# Substitutions in a nanobody against an Aeromonas deaminase

## The starting design

The target is 2-iminobutanoate/2-iminopropanoate deaminase from Aeromonas schubertii, and the binder is a nanobody (VHH), numbered sequentially along its chain rather than by an antibody scheme.

Target sequence: MVAGGVKEQAEQCLKNIKAIIESVDHVIDDVVKVNVFLKNIEDIDAVNEVYATFFPGGVPARRIVGVSALPKDALVQIDVVVSNAEGTPPQA

Starting nanobody: QVQLAESGGGLVQAGGSLRLSCAASGRTDNLYIQGWFRQAPGKERDFVAGIVIKTGFTYYADSVKGRFTITRDNYKNTLYLQMDSLKPEDTAVYYCKGEVLDYDTGDLLDVWGQGTLVTVSS

In silico complex, binder last:
């Protein structure tokens, strides 16, 4: 189980994604798409607050989808697509 | 569709203050986030400040923290940027941005105003 509420979980997801991106000589500004999967769609504003600390310009585009369940009973999962990236997009 | 209109730009001396407004009209029920951006000649558009409309959470670029204040009147659907201690490097066209949710796709999409010019003289 991921510790903390939805904001703490979203922050950890984005920190993990940032670290992965930087390990392959990209920066977070190279992200071109973000998908956010929420167990509770009512958490959209809380996740948007965390998102803004990583992507304050509102770029890249993002999709927000409500789901019935996530692995390890998580409240949120985030994946990204990186411009000029080789291989599979990072997930947190 | 939401429409955004900026106003309040002008010429001001360094050290002065100016307040920008952005009126949102049309469909606003799907507008979740607003913000201010600026673009100086020959440069990319830079983030200035943002707000999560429902919660009032605000965030700022480091270059404007302590000098600029973003607020929103949710009754009037009007976004404001109070700019204090202005510097010549704040000279730019200032744009209002909205992020709207497309309920059919889940996408959050950008909507932009036309911009208002702020010139700060030394």
């Amino acid at each position: 189980m991921v510790a903390g509420g939805v904001k703490e979980q979203a922050e950890q997801c984005l920190k993990n994604i940032k670290a992965i991106i930087e390990s392959v000589d990209h920066v977070i500004d190279d992200v071109v798409k973000v998908n956010v999967f929420l167990k509770n769609i009512e958490d959209i504003d809380a996740v948007n607050e965390v998102y803004a600390t990583f992507f304050p310009g509102g770029v890249p585009a993002r999709r927000i989808v409500g789901v019935s369940a996530l692995p390890k009973d998580a409240l949120v999962q985030i994946d990204v697509v990186v411009s000029n990236a080789e291989g599979t997009p990072p997930q947190a | 569709q939401v429409q955004l209109a900026e106003s309040g730009g002008g010429l001001v001396q360094a050290g002065g203050s100016l307040r920008l407004s952005c009126a949102a009209s049309g469909r606003t029920d799907n507008l979740y986030i607003q913000g201010w951006f600026r673009q100086a000649p020959g440069k990319e558009r830079d983030f200035v400040a943002g707000i999560v409309i429902k919660t009032g959470f605000t965030y700022y670029a480091d270059s404007v923290k302590g000098r600029f204040t973003i607020t929103r009147d949710n009754y009037k659907n009007t976004l404001y940027l109070q700019m204090d201690s202005l510097k010549p490097e704040d000279t730019a066209v200032y744009y209002c941005k909205g992020e709207v949710l497309d309920y059919d796709t889940g996408d959050l999409l950008d909507v932009w105003g036309q911009g208002t010019l702020v010139t700060v003289s030394s």

All structures and outcomes here are computed predictions, unverified by measurement.

The nanobody sits across a helix, a loop and a strand of the target. On the helix, CDR1 residues Y32 and I33 rest against target I44 and N48, while CDR2 covers target D45, E49 and A52. Framework residues F37 and F47 meet the loop around target P56 and G57. CDR3 runs beside the strand, making backbone hydrogen bonds to target R62 and I64, and also forms salt bridges with target R62 and K33.

Each variant carries two substitutions in the nanobody and is compared with the running best, initially the starting design.

## F57V and L101N

F57 in CDR2 lies against target E49, and L101 in CDR3 grazes target I44. Changing them to valine and asparagine is predicted to be strongly deleterious. The model finds no reliable placement for the nanobody. Valine may be too short to replace the ring, though the polar asparagine could also contribute.

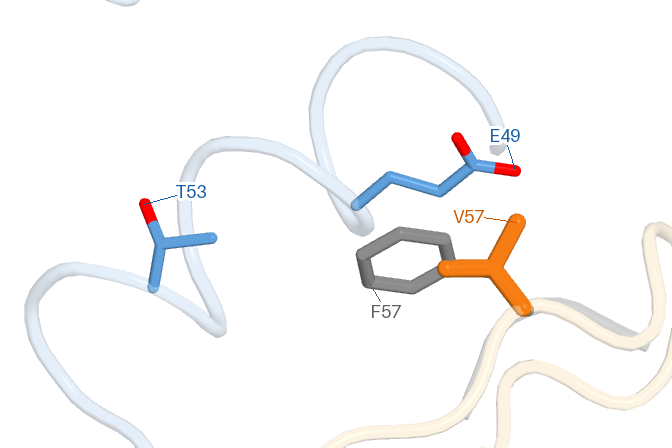
F57V laid onto the earlier pose near target E49 and T53, with the old side chain gray, the new one orange and target residues blue. Dashes in these pictures mark polar contacts in a single prediction; the description keeps to bonds found in a majority of the models.

## Y32L and T55V

Y32 in CDR1 contacts target I44, and T55 in CDR2 hydrogen-bonds to target E49. With leucine and valine in their places, the variant ranks far lower. Its position on the target is uncertain. Valine has threonine's shape without its hydroxyl, so it may leave a greasy group facing the carboxylate, but this pair cannot establish the cause.

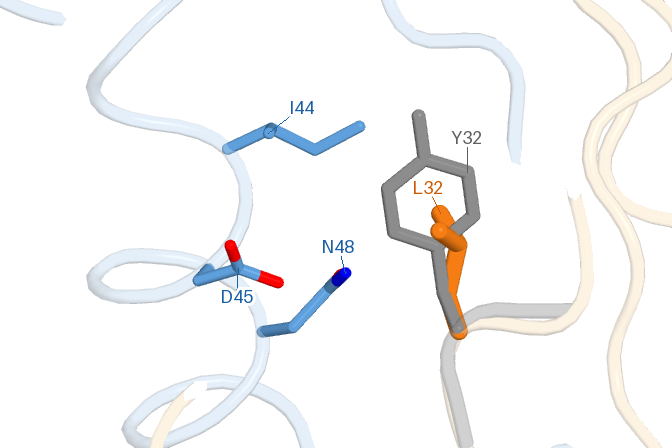
Y32L laid onto the earlier pose, with target I44, D45 and N48.

## Y59F and E99Y

Y59 in CDR2 covers target A52 and P56, while E99 in CDR3 forms a salt bridge with target R62. Introducing phenylalanine and tyrosine is predicted to impair binding severely. No dependable complex emerges. Tyrosine cannot supply the charge that pairs with the arginine, a plausible cost, although the hydroxyl removed at 59 may matter too.

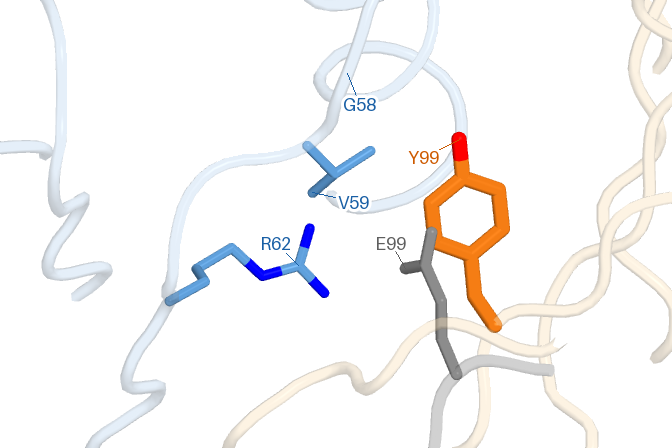
E99Y with target G58, V59 and R62.

## K97L and D107K

In CDR3, K97 donates a hydrogen bond to the backbone of target G57, and D107 pairs with target K33. The variant with leucine and lysine here ranks much worse. The model cannot settle on a pose. Leucine has no side-chain donor, and the new lysine brings positive charge toward a basic patch, so either could be responsible.

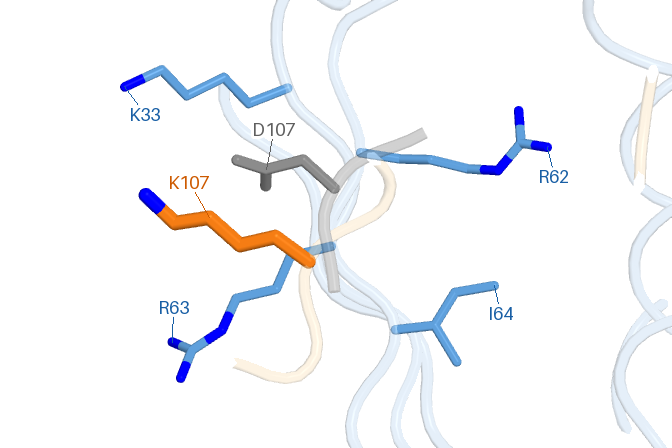
D107K with target K33, R62, R63 and I64.

## F57W and Y59R

Both positions are CDR2 aromatics, F57 lying on target E49 and Y59 on target A52 and P56. Tryptophan and arginine together are predicted to be highly deleterious. The binding geometry is unresolved. The larger ring may fit the helix poorly, and a flexible, charged arginine may be ill suited to covering alanine and proline.

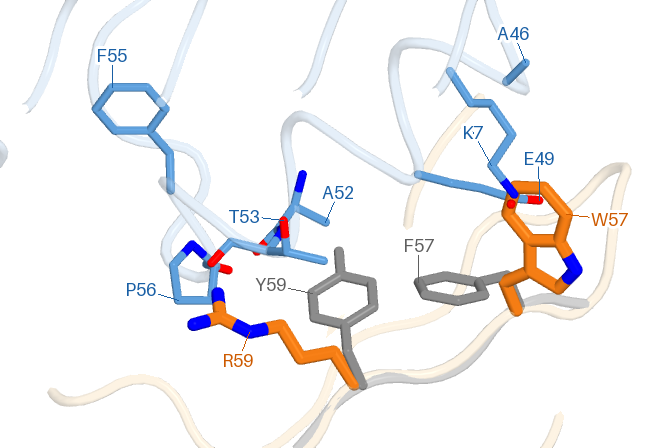
F57W and Y59R laid onto the earlier pose, with nearby target residues including E49, A52, T53 and P56.

## V52A and D107E

V52 in CDR2 sits against target D45 and E49, and D107 in CDR3 bridges to target K33. Shortening the first to alanine and lengthening the second to glutamate gives a far lower rank. No convincing pose is found. Both changes are conservative, but alanine could leave a gap against the helix and glutamate could misplace the charge.

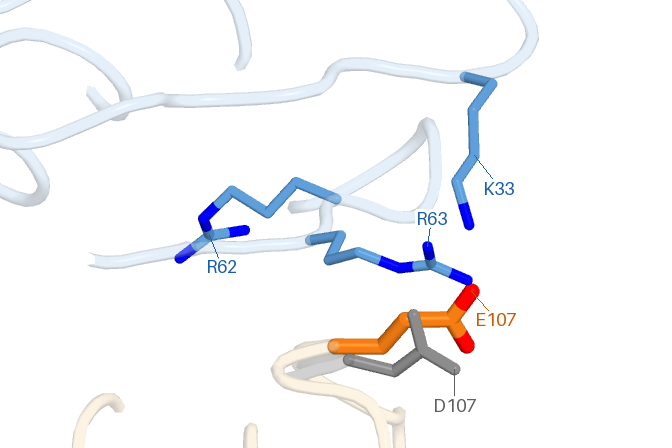
D107E laid onto the earlier pose, with target K33, R62 and R63.

## Y32L and L108F

Y32 touches target I44. L108 in CDR3 lies on target R62 and I64, and its backbone hydrogen-bonds to that of R62. With leucine at 32 and phenylalanine at 108, the variant is predicted to improve binding and becomes the running best.

L32 still touches target I44. F108 keeps the leucine's contacts and also reaches target I44, so the larger ring probably fills nonpolar space between helix and strand, though its effect is not isolated. The salt bridge from D107 to target K33 disappears, suggesting that it is dispensable. Y32L is evidently acceptable in this setting, which shifts suspicion for the earlier result toward T55V.

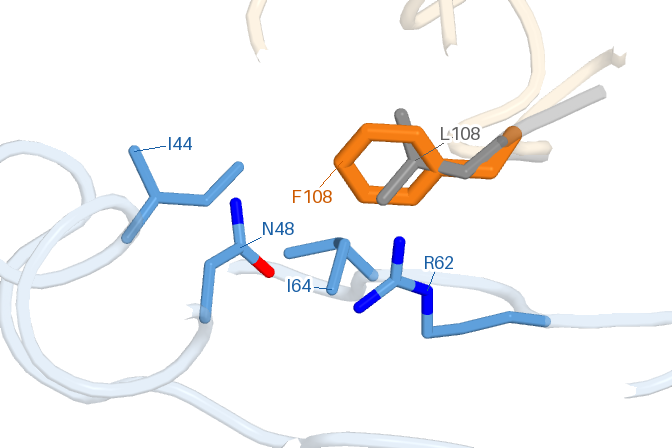
L108F with target I44, N48, R62 and I64.

## K54F and T105Q

K54 in CDR2 rests against target D45, and T105 in CDR3 only brushes target R63. Substituting phenylalanine and glutamine ranks far below the running best. The nanobody has no well-defined placement. Replacing a positive side chain with a nonpolar ring beside an aspartate is one likely cost.

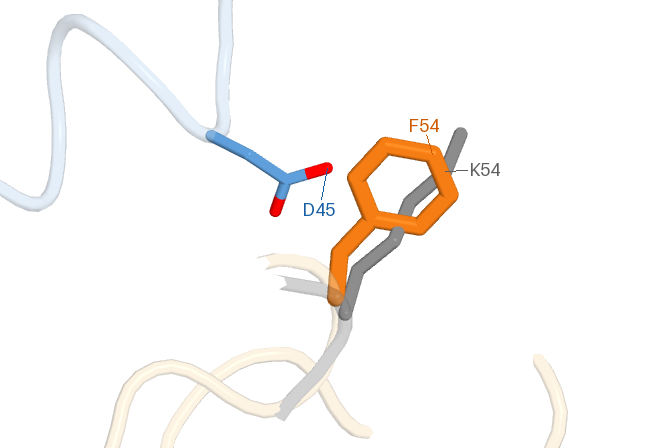
K54F laid onto the earlier pose beside target D45.

## F57H and T105Y

Here F57, against target E49, becomes histidine, and T105, at the edge of target R63, becomes tyrosine. The pair is predicted to impair binding greatly. The pose is again unreliable. A smaller, more polar ring may cover the helix less well, while tyrosine may crowd CDR3.

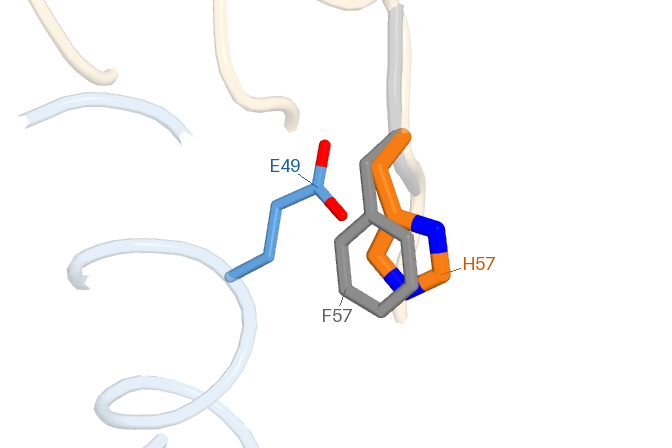
F57H laid onto the earlier pose beside target E49.

## L32I and G106L

L32 contacts target I44, and G106 in CDR3 makes a backbone hydrogen bond with target I64. Isoleucine and leucine at these positions rank much lower.

I32 leaves target I44 and only skims target D45 and N48. L106 keeps the backbone bond and adds side-chain contact with target I64. Elsewhere, F57 reaches target T53 and D107 pairs with target R63. These gains do not explain the drop, which may reflect the shift at 32 or strain from replacing a flexible glycine.

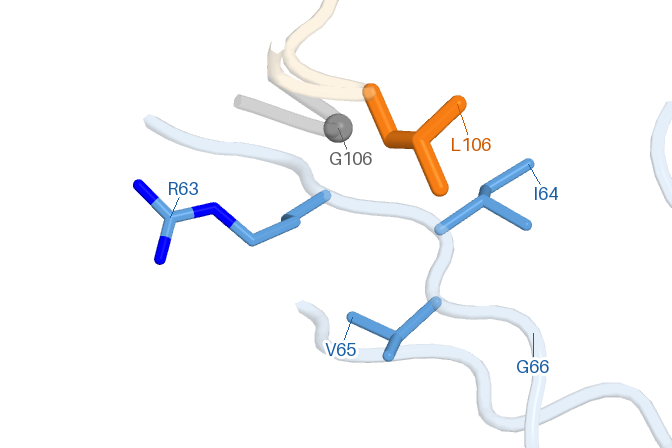
G106L with target R63, I64, V65 and G66.

## T55E and K97G

T55 hydrogen-bonds to target E49, and K97 to the backbone of target G57. Glutamate and glycine in their places are predicted to be severely deleterious. No trustworthy arrangement results. Glutamate would face the acidic target residues D45 and E49, and glycine removes the side chain that reaches the target loop.

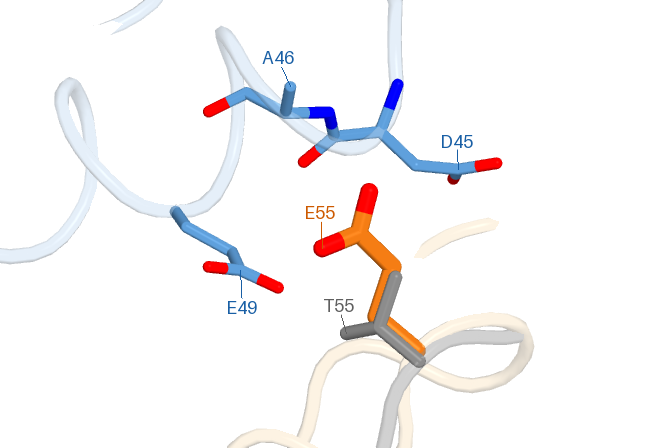
T55E laid onto the earlier pose, with target D45, A46 and E49.

## Y59H and K97E

Y59, over target A52 and P56, becomes histidine, and K97, bonded to target G57, becomes glutamate. This variant ranks far worse. The model leaves its docking uncertain. Histidine offers less nonpolar surface, and a carboxylate cannot donate a hydrogen bond to a backbone carbonyl, so both may be unfavorable.

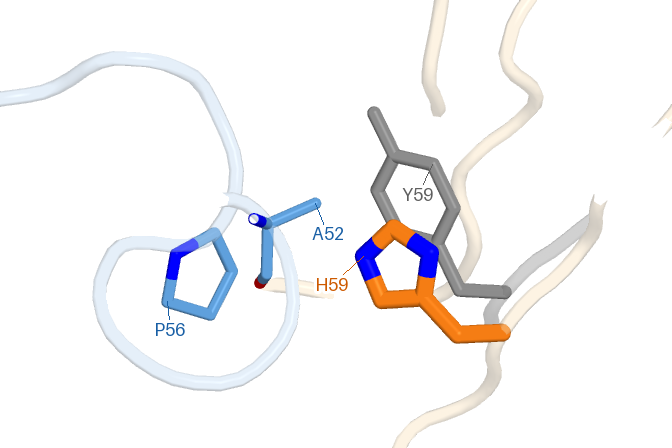
Y59H with target A52 and P56.

## K54H and K97N

K54 lies against target D45, while K97 reaches the backbone of target G57. Exchanging these lysines for histidine and asparagine is predicted to impair binding substantially.

H54 stays against target D45 and gains a hydrogen bond to it, but N97 makes no lasting contact with the target. The lost bond at 97 is therefore the likelier cause: asparagine can donate, but is probably too short.

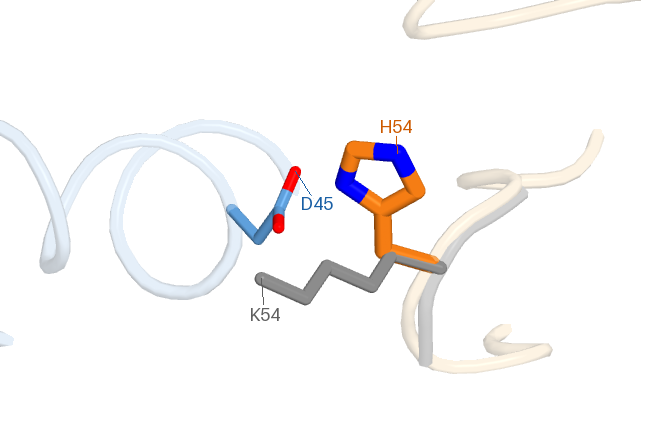
K54H beside target D45.

## D29S and D110N

Neither D29 in CDR1 nor D110 in CDR3 touches the target consistently. With serine and asparagine, the variant ranks higher and takes over as the running best, adding these substitutions to Y32L and L108F.

S29 remains out of contact, and N110 lightly touches target V59 and P60. F57 now also meets target T53, and D107 forms a salt bridge with target R63. Removing two negative charges may ease the approach to a partly acidic surface. The new contacts to target T53 and R63 also appeared with L32I and G106L, so they alone do not ensure a better rank.

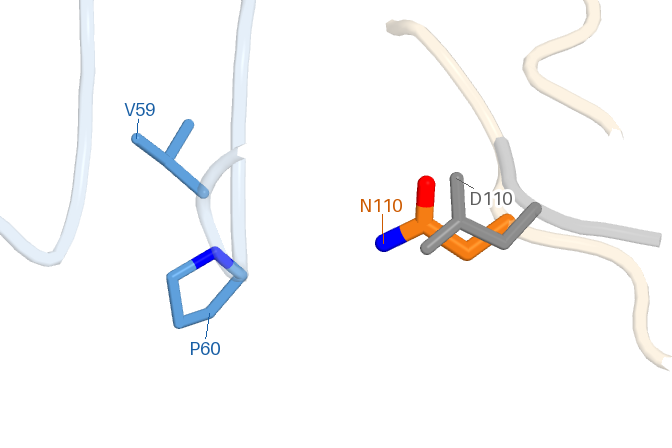
D110N with target V59 and P60.

## F57Q and Y59F

F57 now spans target E49 and T53, and Y59 covers target A52 and P56. Glutamine and phenylalanine here are predicted to be strongly deleterious. The complex cannot be modelled with confidence. Losing the ring at 57 is a plausible cause, but Y59F has now appeared in two poorly ranked variants and cannot be assumed harmless.

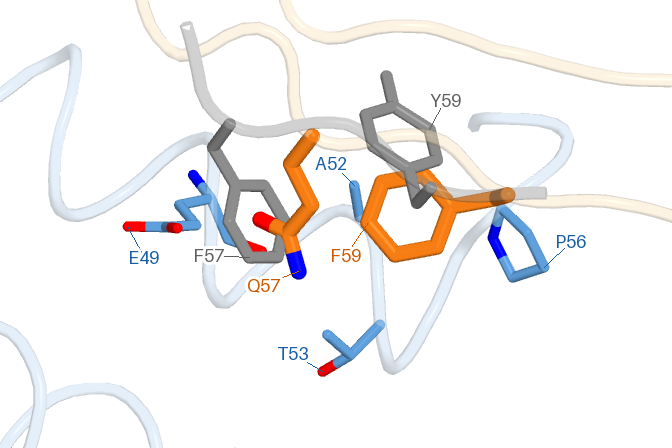
Y59F and F57Q with target E49, A52, T53 and P56.

## L31I and T55P

L31 in CDR1 has no persistent target contact, whereas T55 both touches and hydrogen-bonds to target E49. Isoleucine and proline are predicted to be beneficial, and both are carried into the new running best.

I31 stays clear of the target, and P55 only grazes target E49, so the threonine's hydrogen bond is not required. Elsewhere, nanobody I33 gains contact with target Y51, and N110 hydrogen-bonds to the backbone of target V59. Proline may stabilize the CDR2 turn in a way that valine and glutamate cannot, though I31 could also help the nanobody settle.

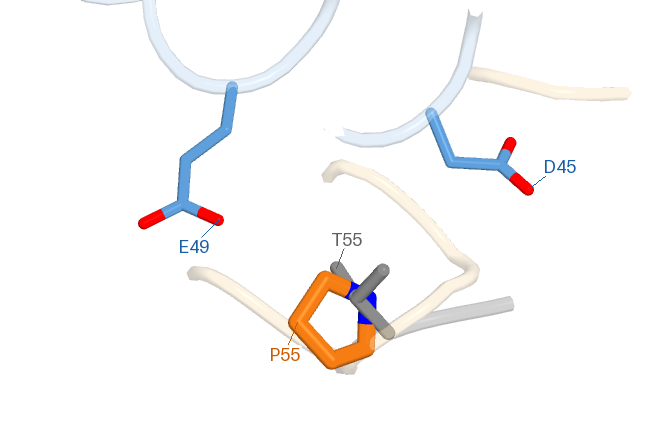
T55P with target D45 and E49.

## F57N and K97Q

F57 lies across target E49 and T53, and K97 bonds to the backbone of target G57. With asparagine and glutamine, the variant ranks far lower.

N57 hydrogen-bonds to target E49, and P55 moves closer against that residue, but the ring's packing is gone and Q97 has no stable target contact. A new polar bond apparently cannot make up for these losses.

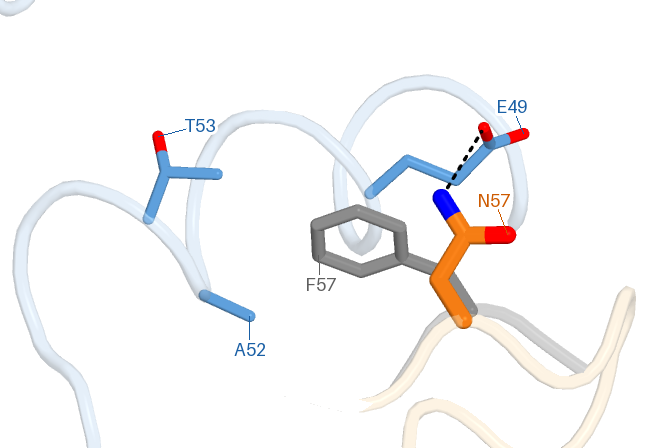
F57N with target E49, A52 and T53.

## The best design

The best design carries D29S, L31I, Y32L, T55P, L108F and D110N. It ranks far higher than the starting nanobody, and its interface is predicted with confidence.

Best nanobody: QVQLAESGGGLVQAGGSLRLSCAASGRTSNILIQGWFRQAPGKERDFVAGIVIKPGFTYYADSVKGRFTITRDNYKNTLYLQMDSLKPEDTAVYYCKGEVLDYDTGDFLNVWGQGTLVTVSS

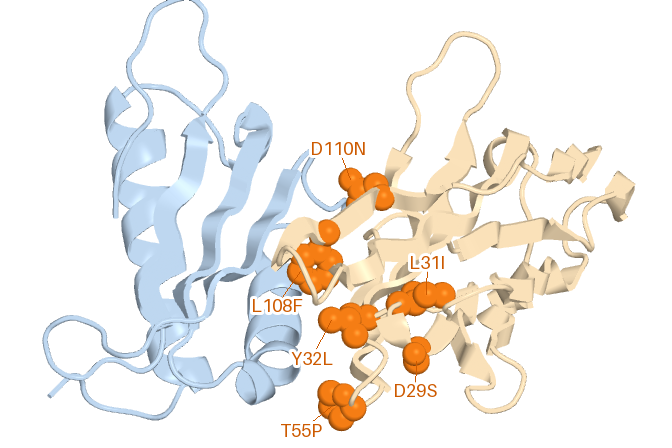
The whole final complex, with the target pale blue, the nanobody pale orange and the side chains that differ from the start as orange spheres.

## What this target wants from a binder

Because substitutions came in pairs, preferences at single positions remain inferences. Along the target helix, the predictions favor nonpolar and aromatic cover: nanobody I33 on target N48 and Y51, V52 on N48 and E49, F57 on E49 and T53, and Y59 on A52 and P56. Every variant that changed F57 or Y59 ranks far lower, even with another aromatic. Lysine suits position 54 beside target D45, and proline is accommodated at 55.

At the target loop, the predictions favor a long, positive donor at 97 to reach the G57 backbone, and a neutral amide at 110 for the V59 backbone. Framework F37 and F47, never varied, also pack against this loop.

Along the target strand, they favor backbone pairing through nanobody G106 and F108, with the phenylalanine ring lying among target I44, R62 and I64. Acidic E99 and D107 complement target R62 and R63.

The changes to avoid, as predicted, are replacing K97 or the CDR2 aromatics, removing the acids that face the arginines, and placing negative charge beside target D45 and E49. An added contact does not by itself make a design rank better, especially when an established one is lost.